A nanobody against a Halostella universal stress protein

Target, a universal stress protein from Halostella: MLYLVGTDSVHTSADICDYLESRLDGDDVVGIAVVESGGGTAERDRREALNVLRVRLSAVATVGTAVRNGTVAEELREAIAERDADELVVCSRRGGPGANLGPGGSVGDLIADPPLPVTVVPRSP

Starting binder, a nanobody (VHH) of 125 residues: QVQLQESGGGLVQPGGSLRLSCAASGFTVSNYSMGWFRQAPGKEREFVAASRVADDFINYADSVKGRFTISTDNAKNTVYLQMNSLNSGDTAVYYCAASKRLITPGRPLSSIDYWGQGTQVTVSS

Folding the sequences together gives this model.
């Protein structure tokens, strides 16, 4: 299967890896991190988040990563379609339902009526 | 009109090197997953290497890891396969492939969108 992983931080990536690490067996993973406003610090943080996926999951999966620029909802929708992903994996924020992948007009629509299975991993304390 | 044209094949001694080229027209290679497959006489076509630049994704068959390198020149819209330390097991027709989905070892050959005509590599003393 091809899992598309949405992440924005090292903490989020670690939680997703804790979930996926025992569930993958030769699957494909593409990690996507979105920068909504330009800045070297934001891009660096996103690359660090993606590197956690690469380091933790490469023993059990084939891992690709991409930093995208734009609106989180739109970039995730495009990344899913461009790759014909089988499943989206994201993490919850502050115990709330639905992934908080940053501000974006279409995120609610993507989660409420998703074009593919979505797994929401609980955030660890 | 989409075309993939391989070149660079030939006769080489064991331990030698060759670089294959795949010039693409009708699409931009950076927007696709690009790969190399090979077919020895009497055998099925098998995965060799693939990449998707947008995802920082590179994958190799176990039999070629450390000896072969896939790379892309976006300005020339061309994908390369550098083959080093060649042995008789590498003798085959090599095919360039392109797909919108990630090219991975387990993906059916029918999922490949475009194929080149092939170039012969022969390793003999």
């Amino acid at each position: 299967m091809l899992y598309l992983v949405g992440t924005d931080s090292v903490h989020t990536s670690a939680d997703i890896c804790d979930y996926l690490e025992s569930r993958l067996d030769g699957d494909d993973v593409v990690g996507i991190a979105v920068v909504e406003s330009g800045g070297g610090t934001a891009e660096r943080d996103r690359r660090e988040a993606l590197n956690v996926l690469r380091v933790r999951l490469s023993a059990v999966a084939t891992v690709g990563t991409a930093v995208r620029n734009g609106t989180v909802a739109e970039e995730l929708r495009e990344a899913i379609a461009e790759r014909d992903a089988d499943e989206l994996v994201v993490c919850s924020r502050r115990g709330g339902p639905g992934a908080n992948l940053g501000p974006g007009g279409s995120v609610g629509d993507l989660i409420a009526d998703p074009p593919l299975p979505v797994t929401v991993v609980p955030r660890s304390p | 009109q989409v075309q993939l044209q391989e070149s660079g094949g030939g006769l080489v001694q064991p331990g030698g090197s060759l670089r294959l080229s795949c010039a693409a027209s009708g699409f931009t290679v950076s927007n696709y997953s690009m790969g190399w497959f090979r077919q020895a006489p009497g055998k099925e076509r098998e995965f060799v290497a693939a990449s998707r630049v947008a995802d920082d994704f590179i994958n190799y068959a176990d039999s070629v890891k450390g000896r072969f390198t896939i790379s892309t020149d976006n300005a020339k819209n061309t994908v390369y396969l550098q083959m080093n330390s060649l042995n008789s097991g590498d003798t085959a027709v090599y095919y360039c492939a392109a797909s919108k989905r990630l090219i991975t070892p387990g993906r059916p050959l029918s999922s490949i969108d475009y194929w080149g005509q092939g170039t012969q590599v022969t390793v003999s003393s």

The site on the target comprised strand residues L2, D28 to V30 and T62 to A66, helix residues R54 and A81 to R83, and loop residues D84 and D86. The nanobody met it with its CDR2 and CDR3 loops. Numbering ran sequentially along each chain and followed no antibody scheme.

Every structure and outcome here was computed, and none was measured. Each variant was built on the best design so far, the incumbent, and compared with it.

Variant 1. The swap D55T fell in the binder's CDR2. D55 lay against target V30, formed a backbone-to-backbone hydrogen bond with T65 and made a salt bridge with R83. By the model's reckoning, the variant was a much weaker binder than the incumbent. It could not be placed on the target with confidence. Threonine is uncharged and branches close to the backbone, so it gave up the salt bridge and may also have disturbed the loop.

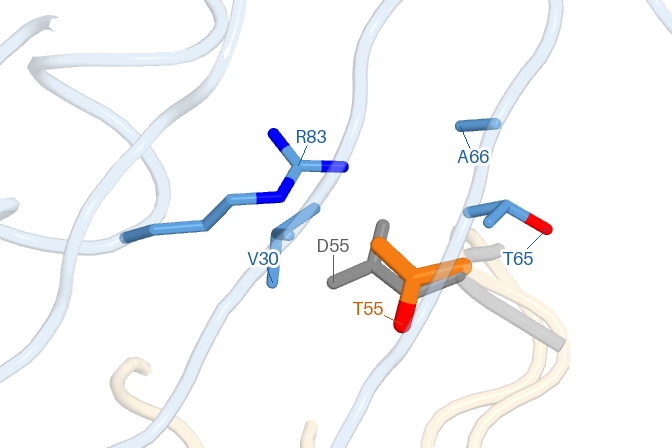
D55T laid onto the incumbent's pose near target V30, T65, A66 and R83, with the old side chain gray, the new one orange and target residues blue. Throughout, dashed lines are the polar contacts of just the one model drawn; the description keeps to bonds found in a majority of the models.

Variant 2. A54W changed the neighbouring CDR2 residue, an alanine that only grazed target T65 and A66. With this swap, the incumbent was predicted to remain the better binder by far. No reliable pose emerged. A light contact need not mean spare room, and the large indole ring probably could not fit where the loop approached the target strand.

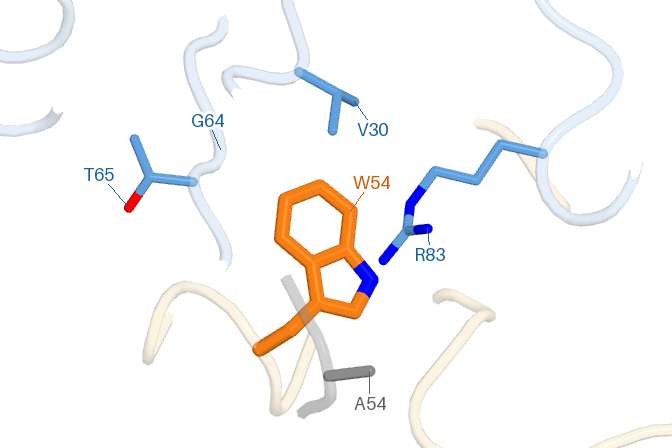
A54W with target V30, G64, T65 and R83.

Variant 3. R101W replaced a CDR3 arginine that rested on target D84 and formed a salt bridge with D86. Predicted affinity was essentially unaltered. The tryptophan lay against A81, E82 and D84. Elsewhere, binder R52 gained a salt bridge with target E82, binder D55 packed against R83, and binder F57 reached D28. These new contacts may have offset the lost charge pair, but the swap was not kept.

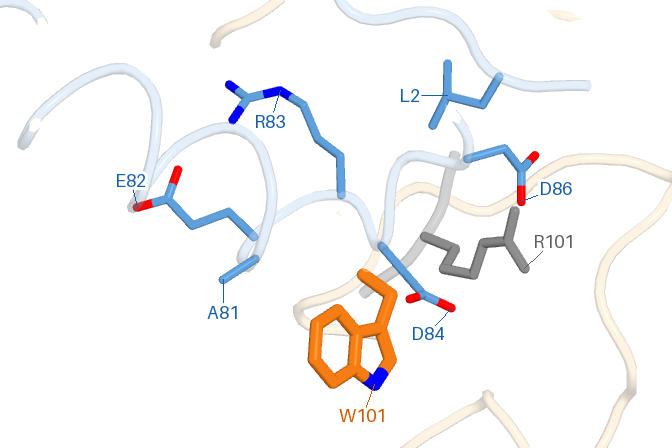
R101W with target L2, A81, E82, R83, D84 and D86.

Variant 4. D55S put a small polar residue in place of the aspartate that touched target V30, T65 and R83. Modelled affinity for the target worsened sharply, and the pose became uncertain. Serine lacks threonine's branch, so branching alone could not explain both results. The missing carboxylate was the likelier common cause.

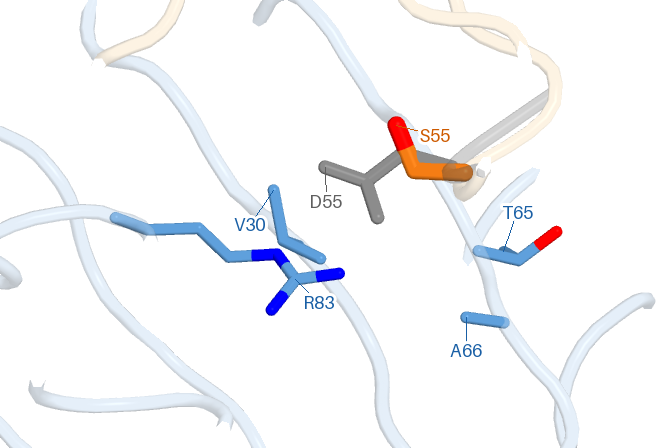
D55S laid onto the incumbent's pose, with target V30, T65, A66 and R83.

Variant 5. D55L placed a hydrophobic side chain at the same position, where aspartate sat beside target V30 and paired with R83. The model judged this variant a far weaker binder than the incumbent and found no dependable pose. Leucine might suit a valine neighbour, but it offers no partner for arginine's charge, which apparently mattered more.

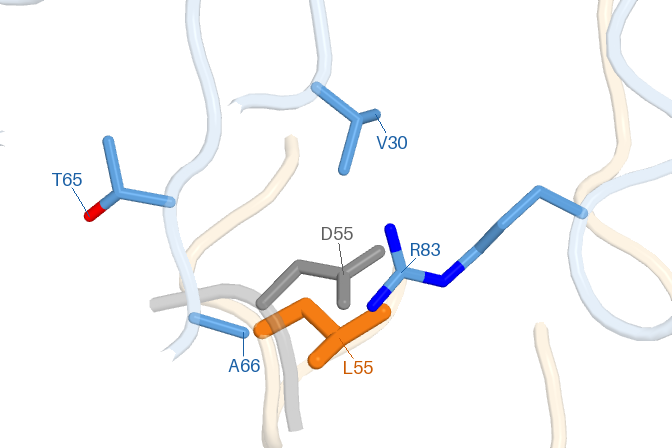
D55L with target V30, T65, A66 and R83.

Variant 6. R107S removed a CDR3 arginine that made a salt bridge with target D28. The variant was expected to roughly match the incumbent as a binder. Serine held no lasting contact with the target, while binder F57 picked up packing against V63. The bridge seemed dispensable, perhaps because an exposed charge pair gains little over contact with water. The incumbent kept R107.

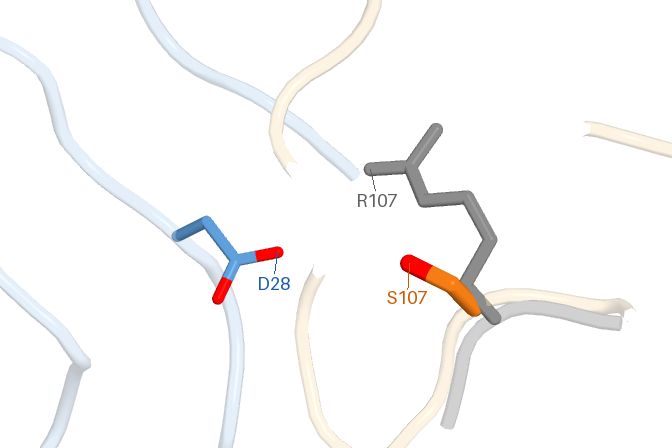
R107S with target D28.

Variant 7. D55N exchanged the aspartate facing target V30, T65 and R83 for its amide counterpart. Predicted affinity was severely compromised, and the binder had no well-defined placement. Asparagine retains nearly the same size and shape and can still form hydrogen bonds. This close comparison pointed to the negative charge as the feature the position needed.

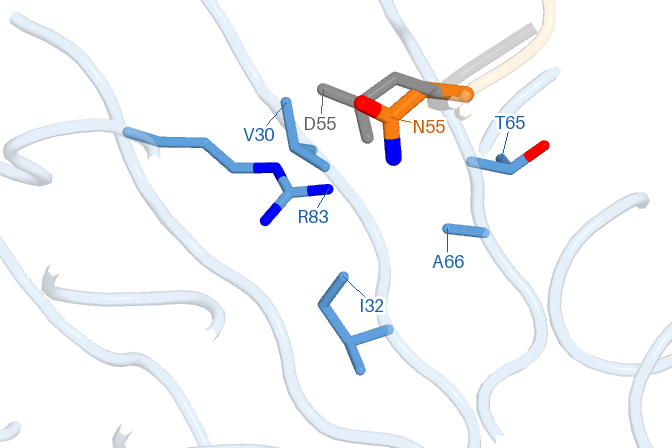
D55N laid onto the incumbent's pose, with target V30, I32, T65, A66 and R83.

Variant 8. S33A removed a hydroxyl from a CDR1 residue that had no persistent contact with the target. Computed affinity improved, and the variant became the incumbent. Alanine made no persistent contact either, so the contacts did not explain the gain. An indirect effect on the neighbouring loops was one possibility.

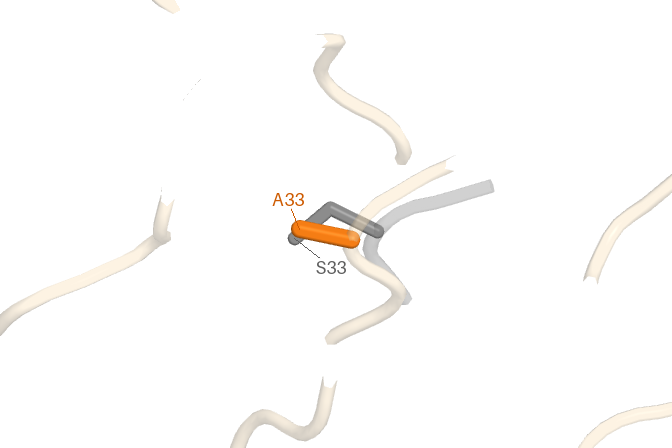
S33A, with no target residue close enough to be drawn.

Variant 9. R101K was made on the new incumbent, in which binder R101 formed a hydrogen bond to the backbone of target D84 and a salt bridge with D86. By the model's estimate, the variant was a weaker binder. Lysine kept the D86 bridge and lay against L2, but lost the backbone hydrogen bond. Arginine's broad guanidinium group can serve several acceptors at once, which probably suited this target loop better than a single amino group.

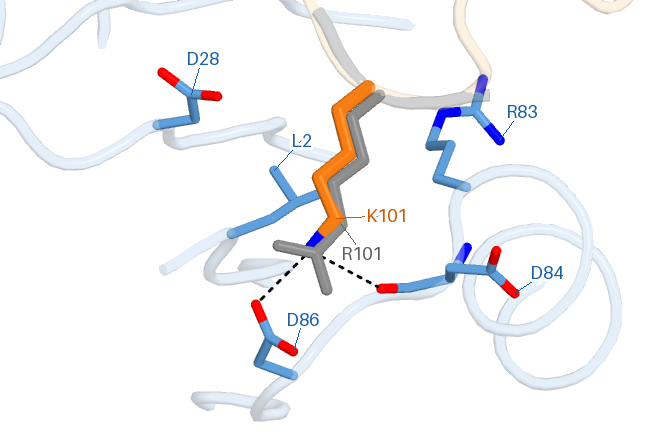
R101K with target L2, D28, R83, D84 and D86.

Variant 10. F57Q replaced a CDR2 aromatic ring that rested on target T62. The prediction left the incumbent well ahead as a binder. Glutamine touched both T62 and G64, while binder R101 lost its hydrogen bond to the D84 backbone. A flexible, polar side chain presumably covered the strand less effectively than a flat, nonpolar ring, and the disturbance seemed to reach CDR3.

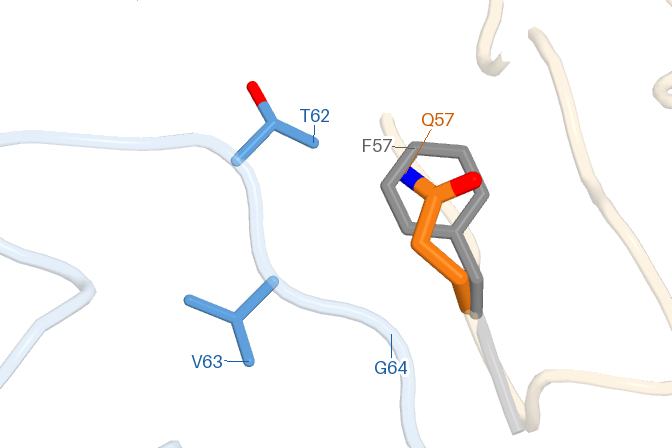
F57Q with target T62, V63 and G64.

Variant 11. T104H changed a CDR3 threonine that also lay against target T62. Predicted affinity rose, and this variant, carrying S33A/T104H, took over as the incumbent. Histidine preserved the T62 packing and added a hydrogen bond to target D28. The likely advantage was an imidazole ring that could rest on one residue while reaching a nearby carboxylate.

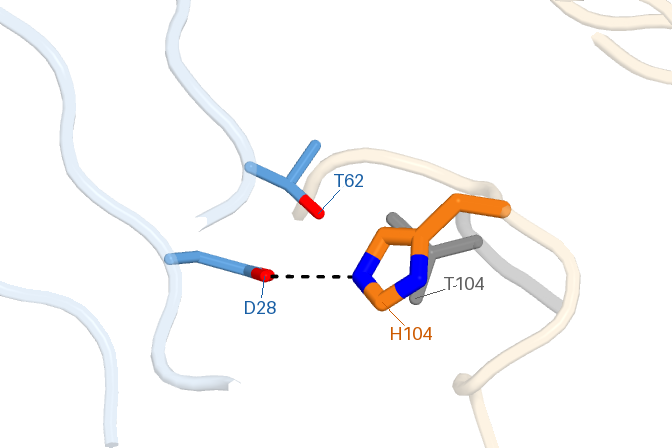
T104H with target D28 and T62.

Variant 12. R101E reversed the charge of a binder residue that now touched target L2 as well as the D84 backbone and D86. Modelled affinity fell steeply, and no trustworthy pose remained. A glutamate beside two target aspartates would probably be repelled, and it could not donate the backbone hydrogen bond.

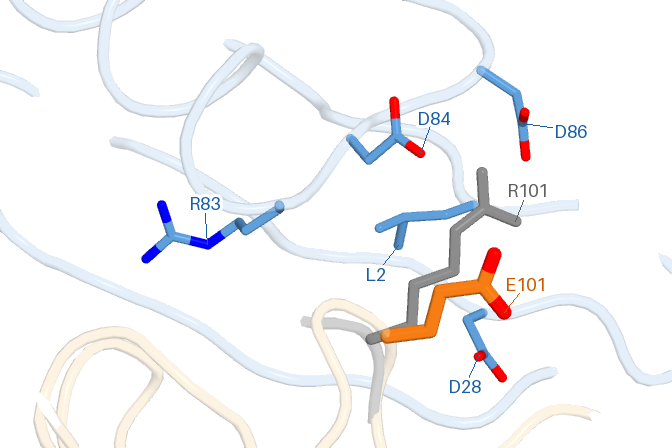
R101E with target L2, D28, R83, D84 and D86.

Variant 13. R101Y put a phenol in place of the same arginine, with its contacts to target L2, D84 and D86. The model rated the variant a much weaker binder than the incumbent. Tyrosine packed against L2 and formed a hydrogen bond with D86, and binder L102 gained contact with D28. A neutral hydrogen bond apparently could not replace both the salt bridge and the backbone bond. Tryptophan had been tolerated here, but in an earlier design and with different contacts around A81 and E82.

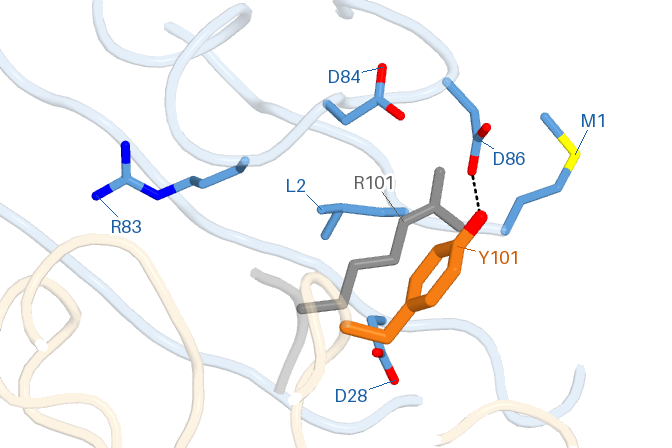
R101Y with target M1, L2, D28, R83, D84 and D86.

Variant 14. L102G removed a CDR3 side chain that touched target V30 in the starting design and T62 in the incumbent. The incumbent was expected to outperform this variant by a wide margin. Glycine kept no stable contact. Binder R52 and K100 also lost their packing against target R83, and binder R101 no longer lay against L2. The leucine probably both filled space and steadied its neighbours, whereas glycine left a gap and a more flexible loop.

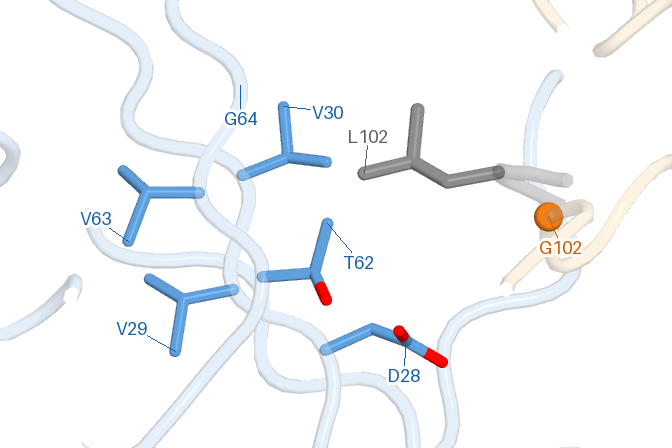
L102G with target D28, V29, V30, T62, V63 and G64.

Variant 15. D55N was tried again, now on the S33A/T104H incumbent. Binder D55 packed against target V30 and G64 and retained its T65 backbone bond and R83 salt bridge. Predicted affinity was again badly compromised, with no convincing pose. The gains made elsewhere apparently could not cover the loss of this charge.

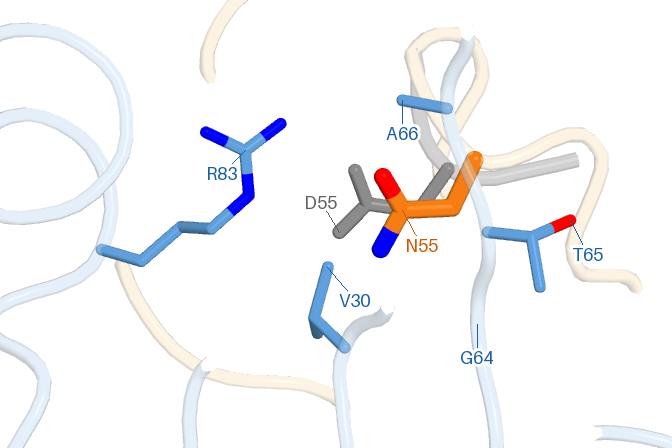
D55N laid onto the S33A/T104H incumbent's pose, with target V30, G64, T65, A66 and R83.

The best design overall was S33A/T104H. It was predicted to bind far better than the starting nanobody, and its interface was modelled with confidence.

Final sequence: QVQLQESGGGLVQPGGSLRLSCAASGFTVSNYAMGWFRQAPGKEREFVAASRVADDFINYADSVKGRFTISTDNAKNTVYLQMNSLNSGDTAVYYCAASKRLIHPGRPLSSIDYWGQGTQVTVSS

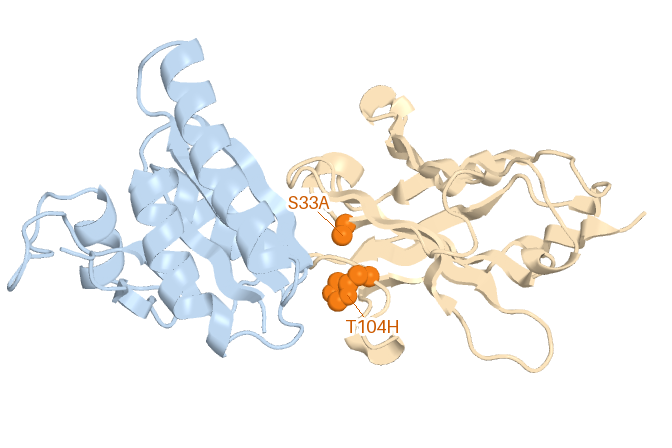
The whole final complex, with the target pale blue, the binder pale orange and the side chains changed by S33A/T104H as orange spheres.

Against this target, the predictions favored a binder that paired charges with R83 and D86 while covering the strand surface around V30 and T62. In CDR2, that meant aspartate at 55, opposite target R83 and backbone-bonded to T65, with a small residue at 54 and phenylalanine at 57. In CDR3, it meant arginine at 101 for the D84 backbone and D86, leucine at 102, and histidine at 104 to span D28 and T62. Alanine was preferred to serine at 33, while the salt bridge from 107 appeared optional. Binder D56 and K100 formed salt bridges with target R54 and D84, respectively, but neither was varied.

The predictions argued against a neutral residue at 55, tryptophan's bulk at 54, glutamine at 57 and glycine at 102. At 101 they disfavored lysine and, much more strongly, glutamate and tyrosine.